Side-chain replacements in a minibinder against a PRC-barrel protein

The site on this target, a PRC-barrel domain-containing protein from a Clostridia bacterium, poses a mixed chemical problem. Nonpolar side chains on its strands and loops lie among charged residues and exposed backbone, so a binder has to cover greasy surface without leaving polar groups unpaired. All structures and outcomes here are computed, and none has been tested by experiment.

Target sequence: MRKGREIKNLPVIDVISGQQLGYVTGFKIAEHEVLEGLYMVSPDQKVHYLSREAISRIGKDAVLVKAGSEQVILDAPSAWSAEGGLNGSAVMTSTGEVLGVLSDILFEETKGHILGYEVSDGYFKDLIWGRKVIPVANVLTWGKDTVIVDERV

Starting binder, 86 residues: SEEEEDEELMEIVLEKVRKALKRMEEPPDVDLDQDEDYLYIFFAEPGSNIKTGENVRVTEIIRVNVKKFKKFKKLKKKIKKVIASQ

Modelled complex:
Amino acid sequence: MRKGREIKNLPVIDVISGQQLGYVTGFKIAEHEVLEGLYMVSPDQKVHYLSREAISRIGKDAVLVKAGSEQVILDAPSAWSAEGGLNGSAVMTSTGEVLGVLSDILFEETKGHILGYEVSDGYFKDLIWGRKVIPVANVLTWGKDTVIVDERV
Amino acid sequence: SEEEEDEELMEIVLEKVRKALKRMEEPPDVDLDQDEDYLYIFFAEPGSNIKTGENVRVTEIIRVNVKKFKKFKKLKKKIKKVIASQ
């Protein structure tokens, strides 16, 4: 698995030409469950969208894409943003306990399934357990401002 | 090496998790992964494979600090609590 912060700012390399196209700048998450694609910033500061079909591999040190005749690299929508609580959505239990804010995603890089969401309380993380990681299955409500989770997490 | 120590830790934890699961009729699938700071224990619905992405449905996640992991009794209790909630 990978964390969203591990792939942010990775170089994006075209496997056909070997050319660096830009850097990863964000994620597109479908229905809070699947990493559908990536946002990339090019040297001209334009933002592009890389669909799953464009992505050959999310490697340790680079994201590899096929930018050739397939034309799978698109302009990003004008309203693009980093997905899924990387914007600090509040996380609360069904009993009204505040857990913190969404701080990162954990995903499997083969098909892009989101395994869980990391939650930061902005204070001291637990020395043994670290920050809480919420499985996608335990989210009850994806609210506009607040994510409600099962209290068993 | 650090990588060899991490793999040995993962094997020890996996063995203990599998022993705890032996008493279940329909045990969850378990997958392990590690970053620099943490070991991750993913519990998933049967038929899930996190490495291939097949049928992935994670239901519980335990994350434990590998550098502070001297409290194996606490990890065992947390694993048992997770299994009891399945």

At the start, the binder's second strand lies against target M1, L106 and L115, and the following loop runs past target T110 to H113. Its third strand meets target L127 to N138, and its second helix touches target I128 and W129. Each mutant is made from the running best, initially this design, and compared with it.

The mutant carrying R63W and K74M is predicted to impair binding. Binder R63, on the third strand, forms a salt bridge with target E118 and a hydrogen bond to the R131 backbone, whereas tryptophan only rests against target K132 and V133. On the second helix, methionine gives up the lysine's contact with target I128 and W129. Binder T59 and N65 also lose hydrogen bonds to the target, suggesting a loosened strand, though neither replacement can be singled out.

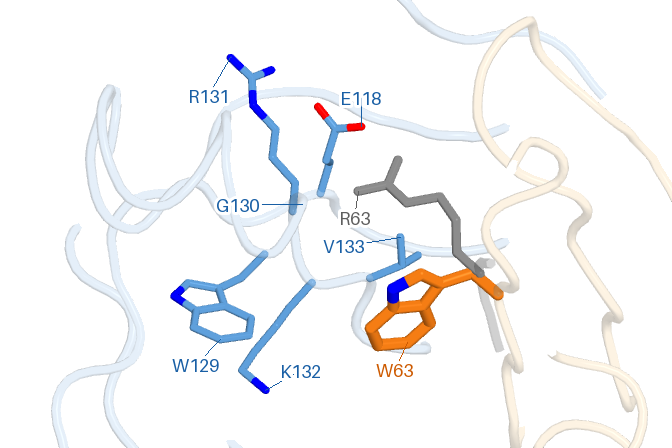
R63W beside target E118 and W129 to V133, with the old side chain gray, the new one orange and target residues blue. In every panel, a dashed line is a polar contact in that particular model; some don't hold up in repeat predictions, and the text doesn't count them.

With T52N and V58Y, both in a binder loop, predicted binding is essentially unchanged. Residue 52 only grazes the target in either form, and tyrosine lies against target L115 as valine does. The binder's first helix gains contact with target I128 and W129, while binder K51 loses its hydrogen bond to target T110. These shifts may cancel, and the pair is not kept.

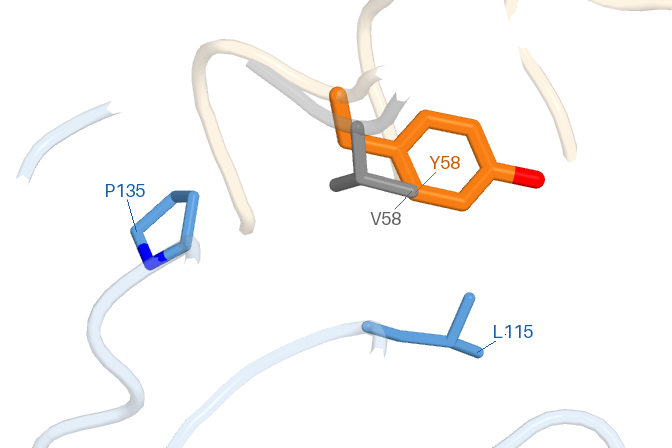
V58Y with target L115 and P135.

Combining Y38M and I50V gives a poorer predicted binder. The ring of binder Y38, on the second strand, covers target G130, which methionine merely brushes. In the loop, the shorter valine still reaches target L115. Binder N65 loses its hydrogen bond to the target L127 backbone. A flat ring may suit the exposed backbone of a glycine better than a flexible chain, but this pair does not isolate that effect.

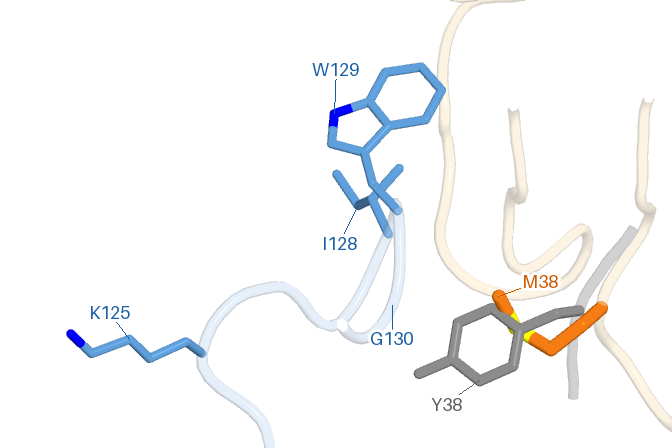
Y38M with target K125, I128, W129 and G130.

The T52E and S85T mutant scores below the running best. Glutamate at binder position 52 remains at the fringe of the interface and forms no salt bridge with nearby target K111. At the end of the second helix, the backbone hydrogen bond between binder S85 and target R152 disappears. The bond from binder N65 to target L127 goes too, and it is unclear which loss matters.

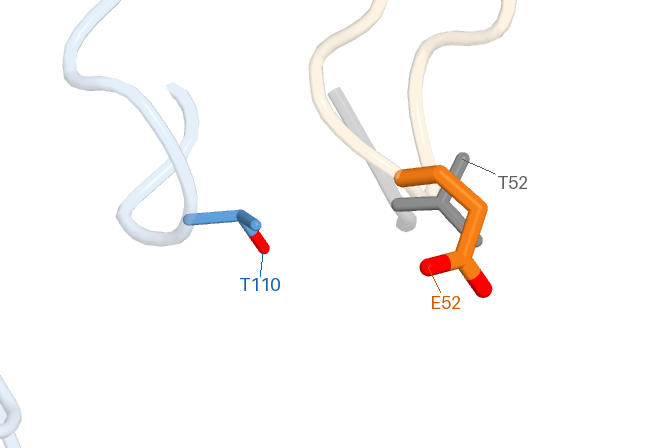
T52E next to target T110.

F42H alone is predicted to impair binding severely. Binder F42, on the second strand, sits against target M1, L106 and L115, an entirely nonpolar cluster. The histidine mutant cannot be placed reliably on the target. A likely reason is that its smaller, polar ring would have to shed water without finding hydrogen-bond partners among these side chains.

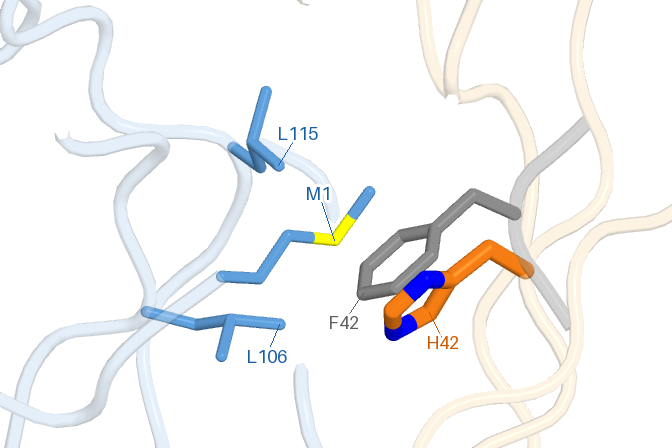
F42H among target M1, L106 and L115.

Together, I50L and G53D score far below the running best. In the binder loop, I50 touches target L115, and G53 makes a backbone hydrogen bond with target H113. The mutant has no dependable bound arrangement in which to trace new contacts. Aspartate may disturb a turn that needs glycine's flexibility, or leucine's different branching may fit poorly.

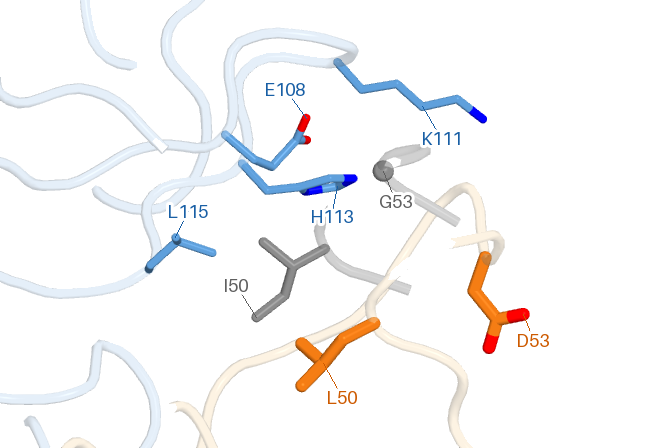
G53D and I50L, laid onto the earlier design's pose, with target E108, K111, H113 and L115.

Pairing E54S with K74W also makes a poorer predicted binder. Serine removes the salt bridge from the binder loop to target K111, and tryptophan, despite its size, fails to keep the lysine's contact with target I128 and W129. New polar contacts, including a salt bridge from binder R57 to target E33, apparently do not compensate. Both replacements tried at position 74 lose its target contact, though each comes with a second change.

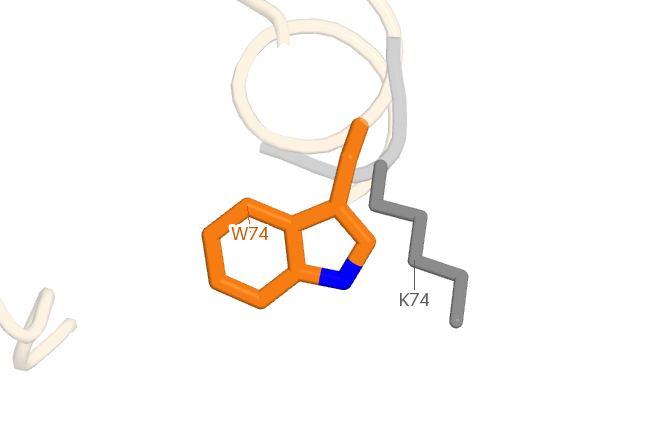
K74W, with the old binder laid onto the new pose and no target residue close enough to be drawn.

The mutant with F42Y and R63W is a much poorer predicted binder. No trustworthy pose emerges to replace the contacts of binder F42 with the nonpolar cluster and of binder R63 with target E118 and R131. Because R63W does less harm when paired with K74M, suspicion falls on the tyrosine, whose hydroxyl could be buried without a partner. That remains an inference, since F42Y is not tested alone.

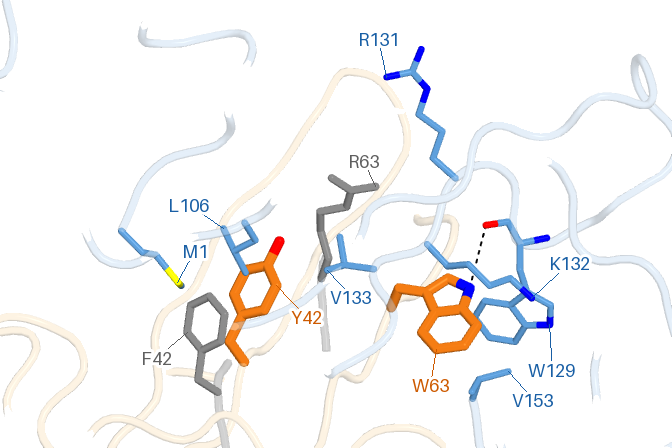
R63W and F42Y with target M1, L106, W129, R131, K132, V133 and V153.

F42I with T52S is predicted to impair binding. Isoleucine keeps contact with target M1 but no longer reaches L106 or L115, while serine at binder position 52 stays peripheral. Binder D33 also loses its hydrogen bond to the target M1 backbone. Taken together, the position 42 mutants suggest that the cluster calls for both the reach and the nonpolar character of phenylalanine.

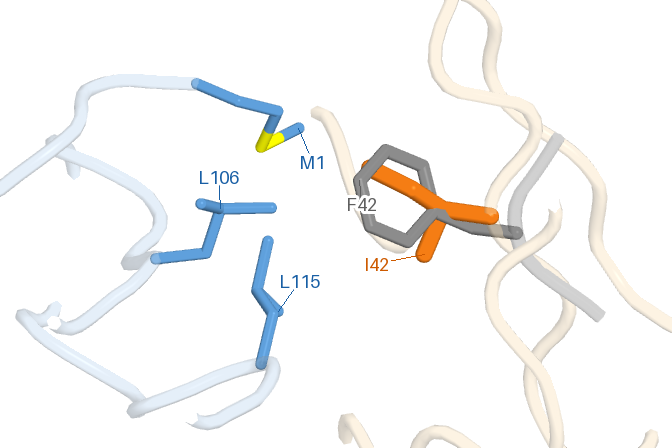
F42I with target M1, L106 and L115.

R57D scores about level with the running best. Arginine in this binder loop leans on target A137, which the shorter aspartate hardly touches. Binder V58 loses contact with target L115, and binder T59 its hydrogen bond to target N138. These contacts and the positive charge therefore seem dispensable here. The starting design remains the running best.

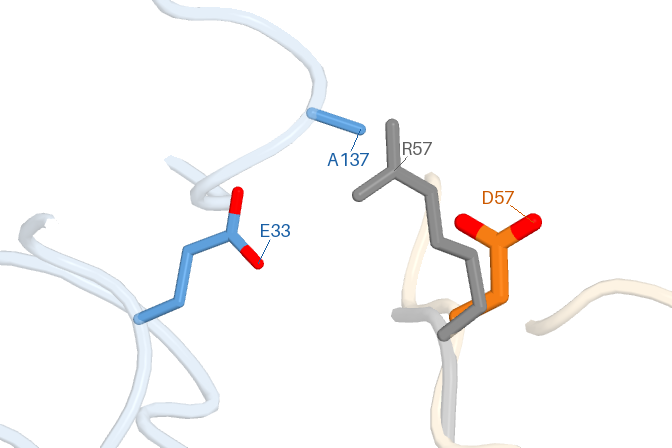
R57D with target E33 and A137.

The single replacement V58F is predicted to impair binding sharply. Valine in the binder loop touches target L115, whereas the phenylalanine mutant yields no credible complex. Bulk alone is an inadequate explanation, because tyrosine is tolerated here alongside T52N. The contacts do not account for the difference between the two rings.

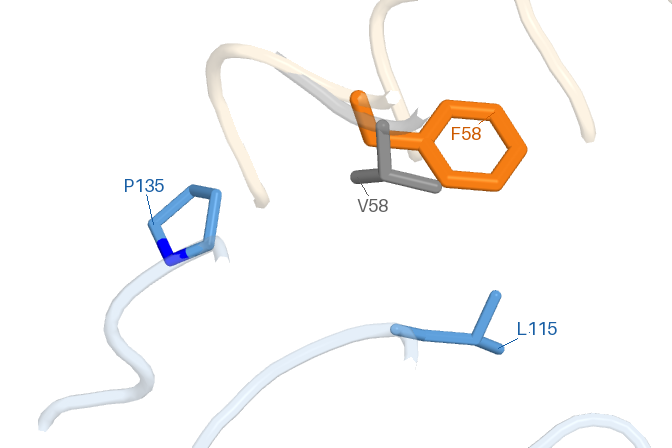
V58F with target L115 and P135.

Y40R falls far below the running best in predicted binding. Binder Y40 lies beside F42 on the second strand and covers target M1 and L106, and with arginine the bound position becomes uncertain. The replacement removes an aromatic face from the nonpolar cluster and puts a positive charge near target K3, either of which could plausibly be costly.

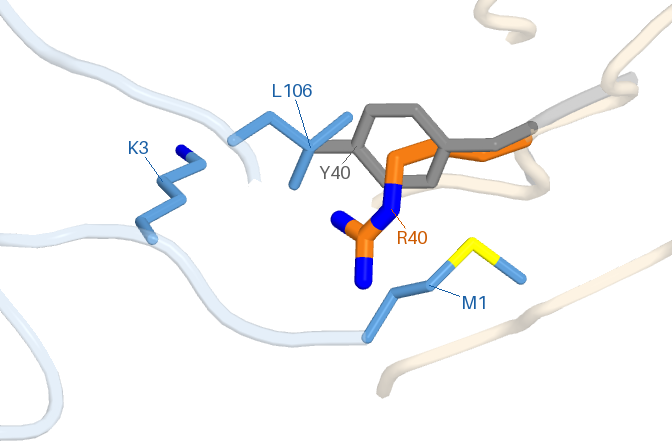
Y40R with target M1, K3 and L106.

S85V is predicted to improve binding and becomes the running best. Valine at the end of the binder's second helix has no persistent target contact, and the serine's backbone hydrogen bond with target R152 is lost. Meanwhile, target W129 exchanges binder L75 and K78 for I12, V13 and K16 of the first helix. The benefit thus seems indirect, perhaps from a resettling of the helices around the tryptophan. Since S85T loses the same bond, that loss alone explains neither outcome.

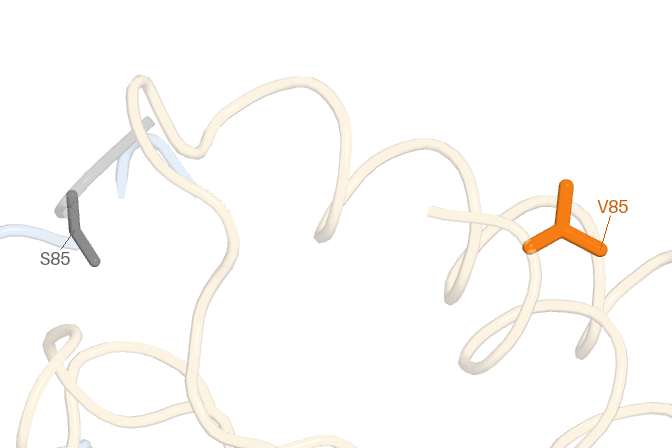
S85V, with the old binder laid onto the new pose and no target residue near enough to be drawn.

Adding T59K and E60I on the third strand yields a better predicted binder, and both are carried forward. In the running best, binder T59 rests on target A137, while lysine restores the backbone hydrogen bond with target N138. Isoleucine, like the glutamate before it, only skims target P135, but it removes a charge near nonpolar surface and is well suited to a strand. Binder R23 also gains a hydrogen bond to the target R152 backbone. The credit cannot be divided between the two replacements.

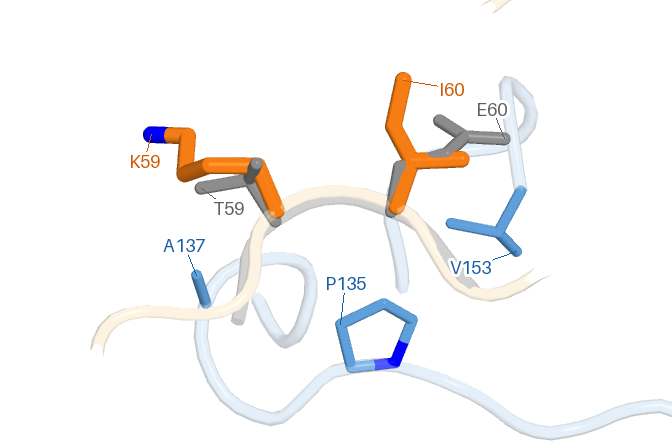
T59K and E60I with target P135, A137 and V153.

The L9E and R63N mutant scores above the running best and takes its place. On the binder's first helix, glutamate touches target I128 just as leucine does. Asparagine gives up the salt bridge with target E118, keeps a hydrogen bond to the R131 backbone, and settles against target G130 with a new backbone-to-backbone hydrogen bond. A compact polar residue may let the strand approach more closely than arginine or tryptophan allows, although L9E could also contribute.

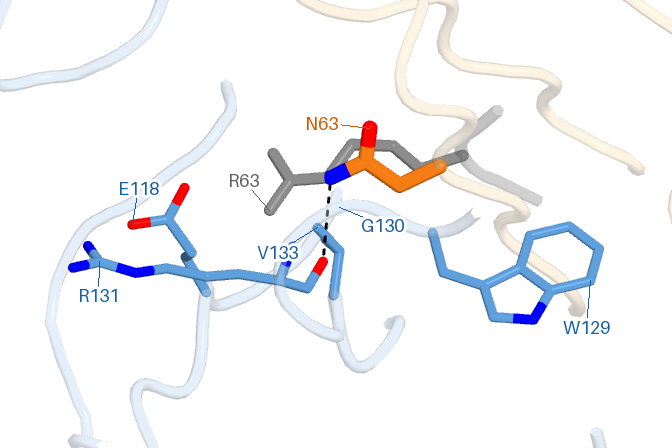
R63N with target E118, W129, G130, R131 and V133.

K68L is predicted to impair binding and is not kept. Leucine in this binder loop contacts target L127 and I128, as the lysine does, presumably through its hydrocarbon stem. The greasier side chain gains no new partner, while binder N63 loses its contact and backbone hydrogen bond with target G130, and binder V58 leaves target P135. A small displacement of the third strand may be responsible.

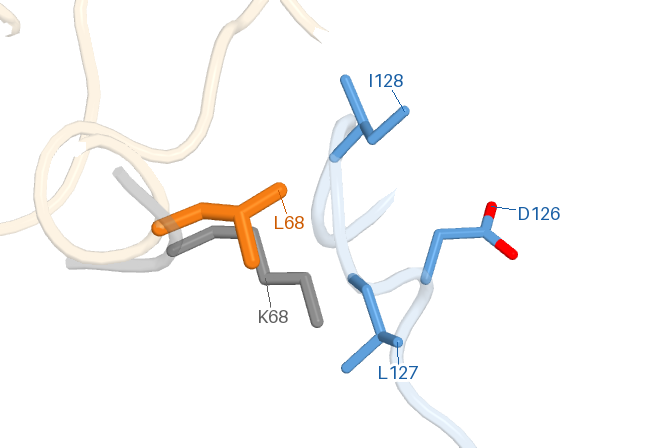
K68L with target D126, L127 and I128.

The best design overall carries L9E, T59K, E60I, R63N and S85V. It is a far better predicted binder than the starting design, and its interface is modelled with confidence.

Final binder: SEEEEDEEEMEIVLEKVRKALKRMEEPPDVDLDQDEDYLYIFFAEPGSNIKTGENVRVKIIINVNVKKFKKFKKLKKKIKKVIAVQ

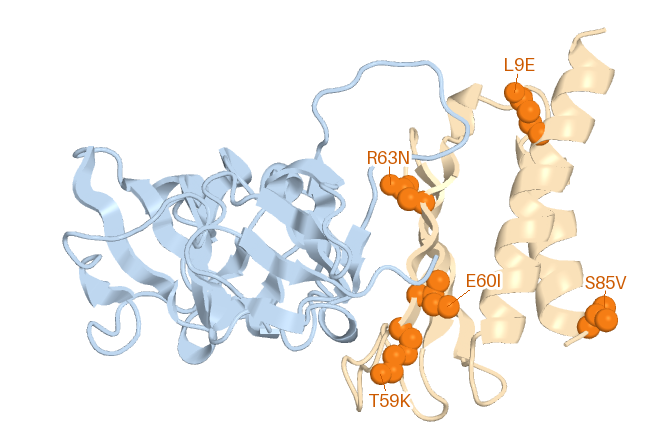
The whole final complex, with the target pale blue, the binder pale orange and side chains that differ from the start as orange spheres.

For this target, the predictions favor an aromatic pair at binder Y40 and F42, covering target M1, L106 and L115. They also favor a third strand closely hydrogen-bonded to the target, with binder K59 at target N138, a compact polar N63 at target G130 and R131, and N65 at target L127 and I128. Binder I60 and I61 provide nonpolar cover for target V153, V133 and P135. Target I128 and W129 suit hydrocarbon contact from the first helix, including binder I12, V13 and the stem of K16, an arrangement that accompanies valine at position 85.

The same predictions argue against polar or smaller side chains at binder position 42, arginine at 40, phenylalanine at 58 and leucine at 68. On the weaker evidence of paired replacements, they favor keeping Y38, I50 and G53 and avoiding tryptophan at 63. Position 57 tolerates a charge reversal, and the salt bridge to target E118 appears expendable when the strand gains backbone pairing instead.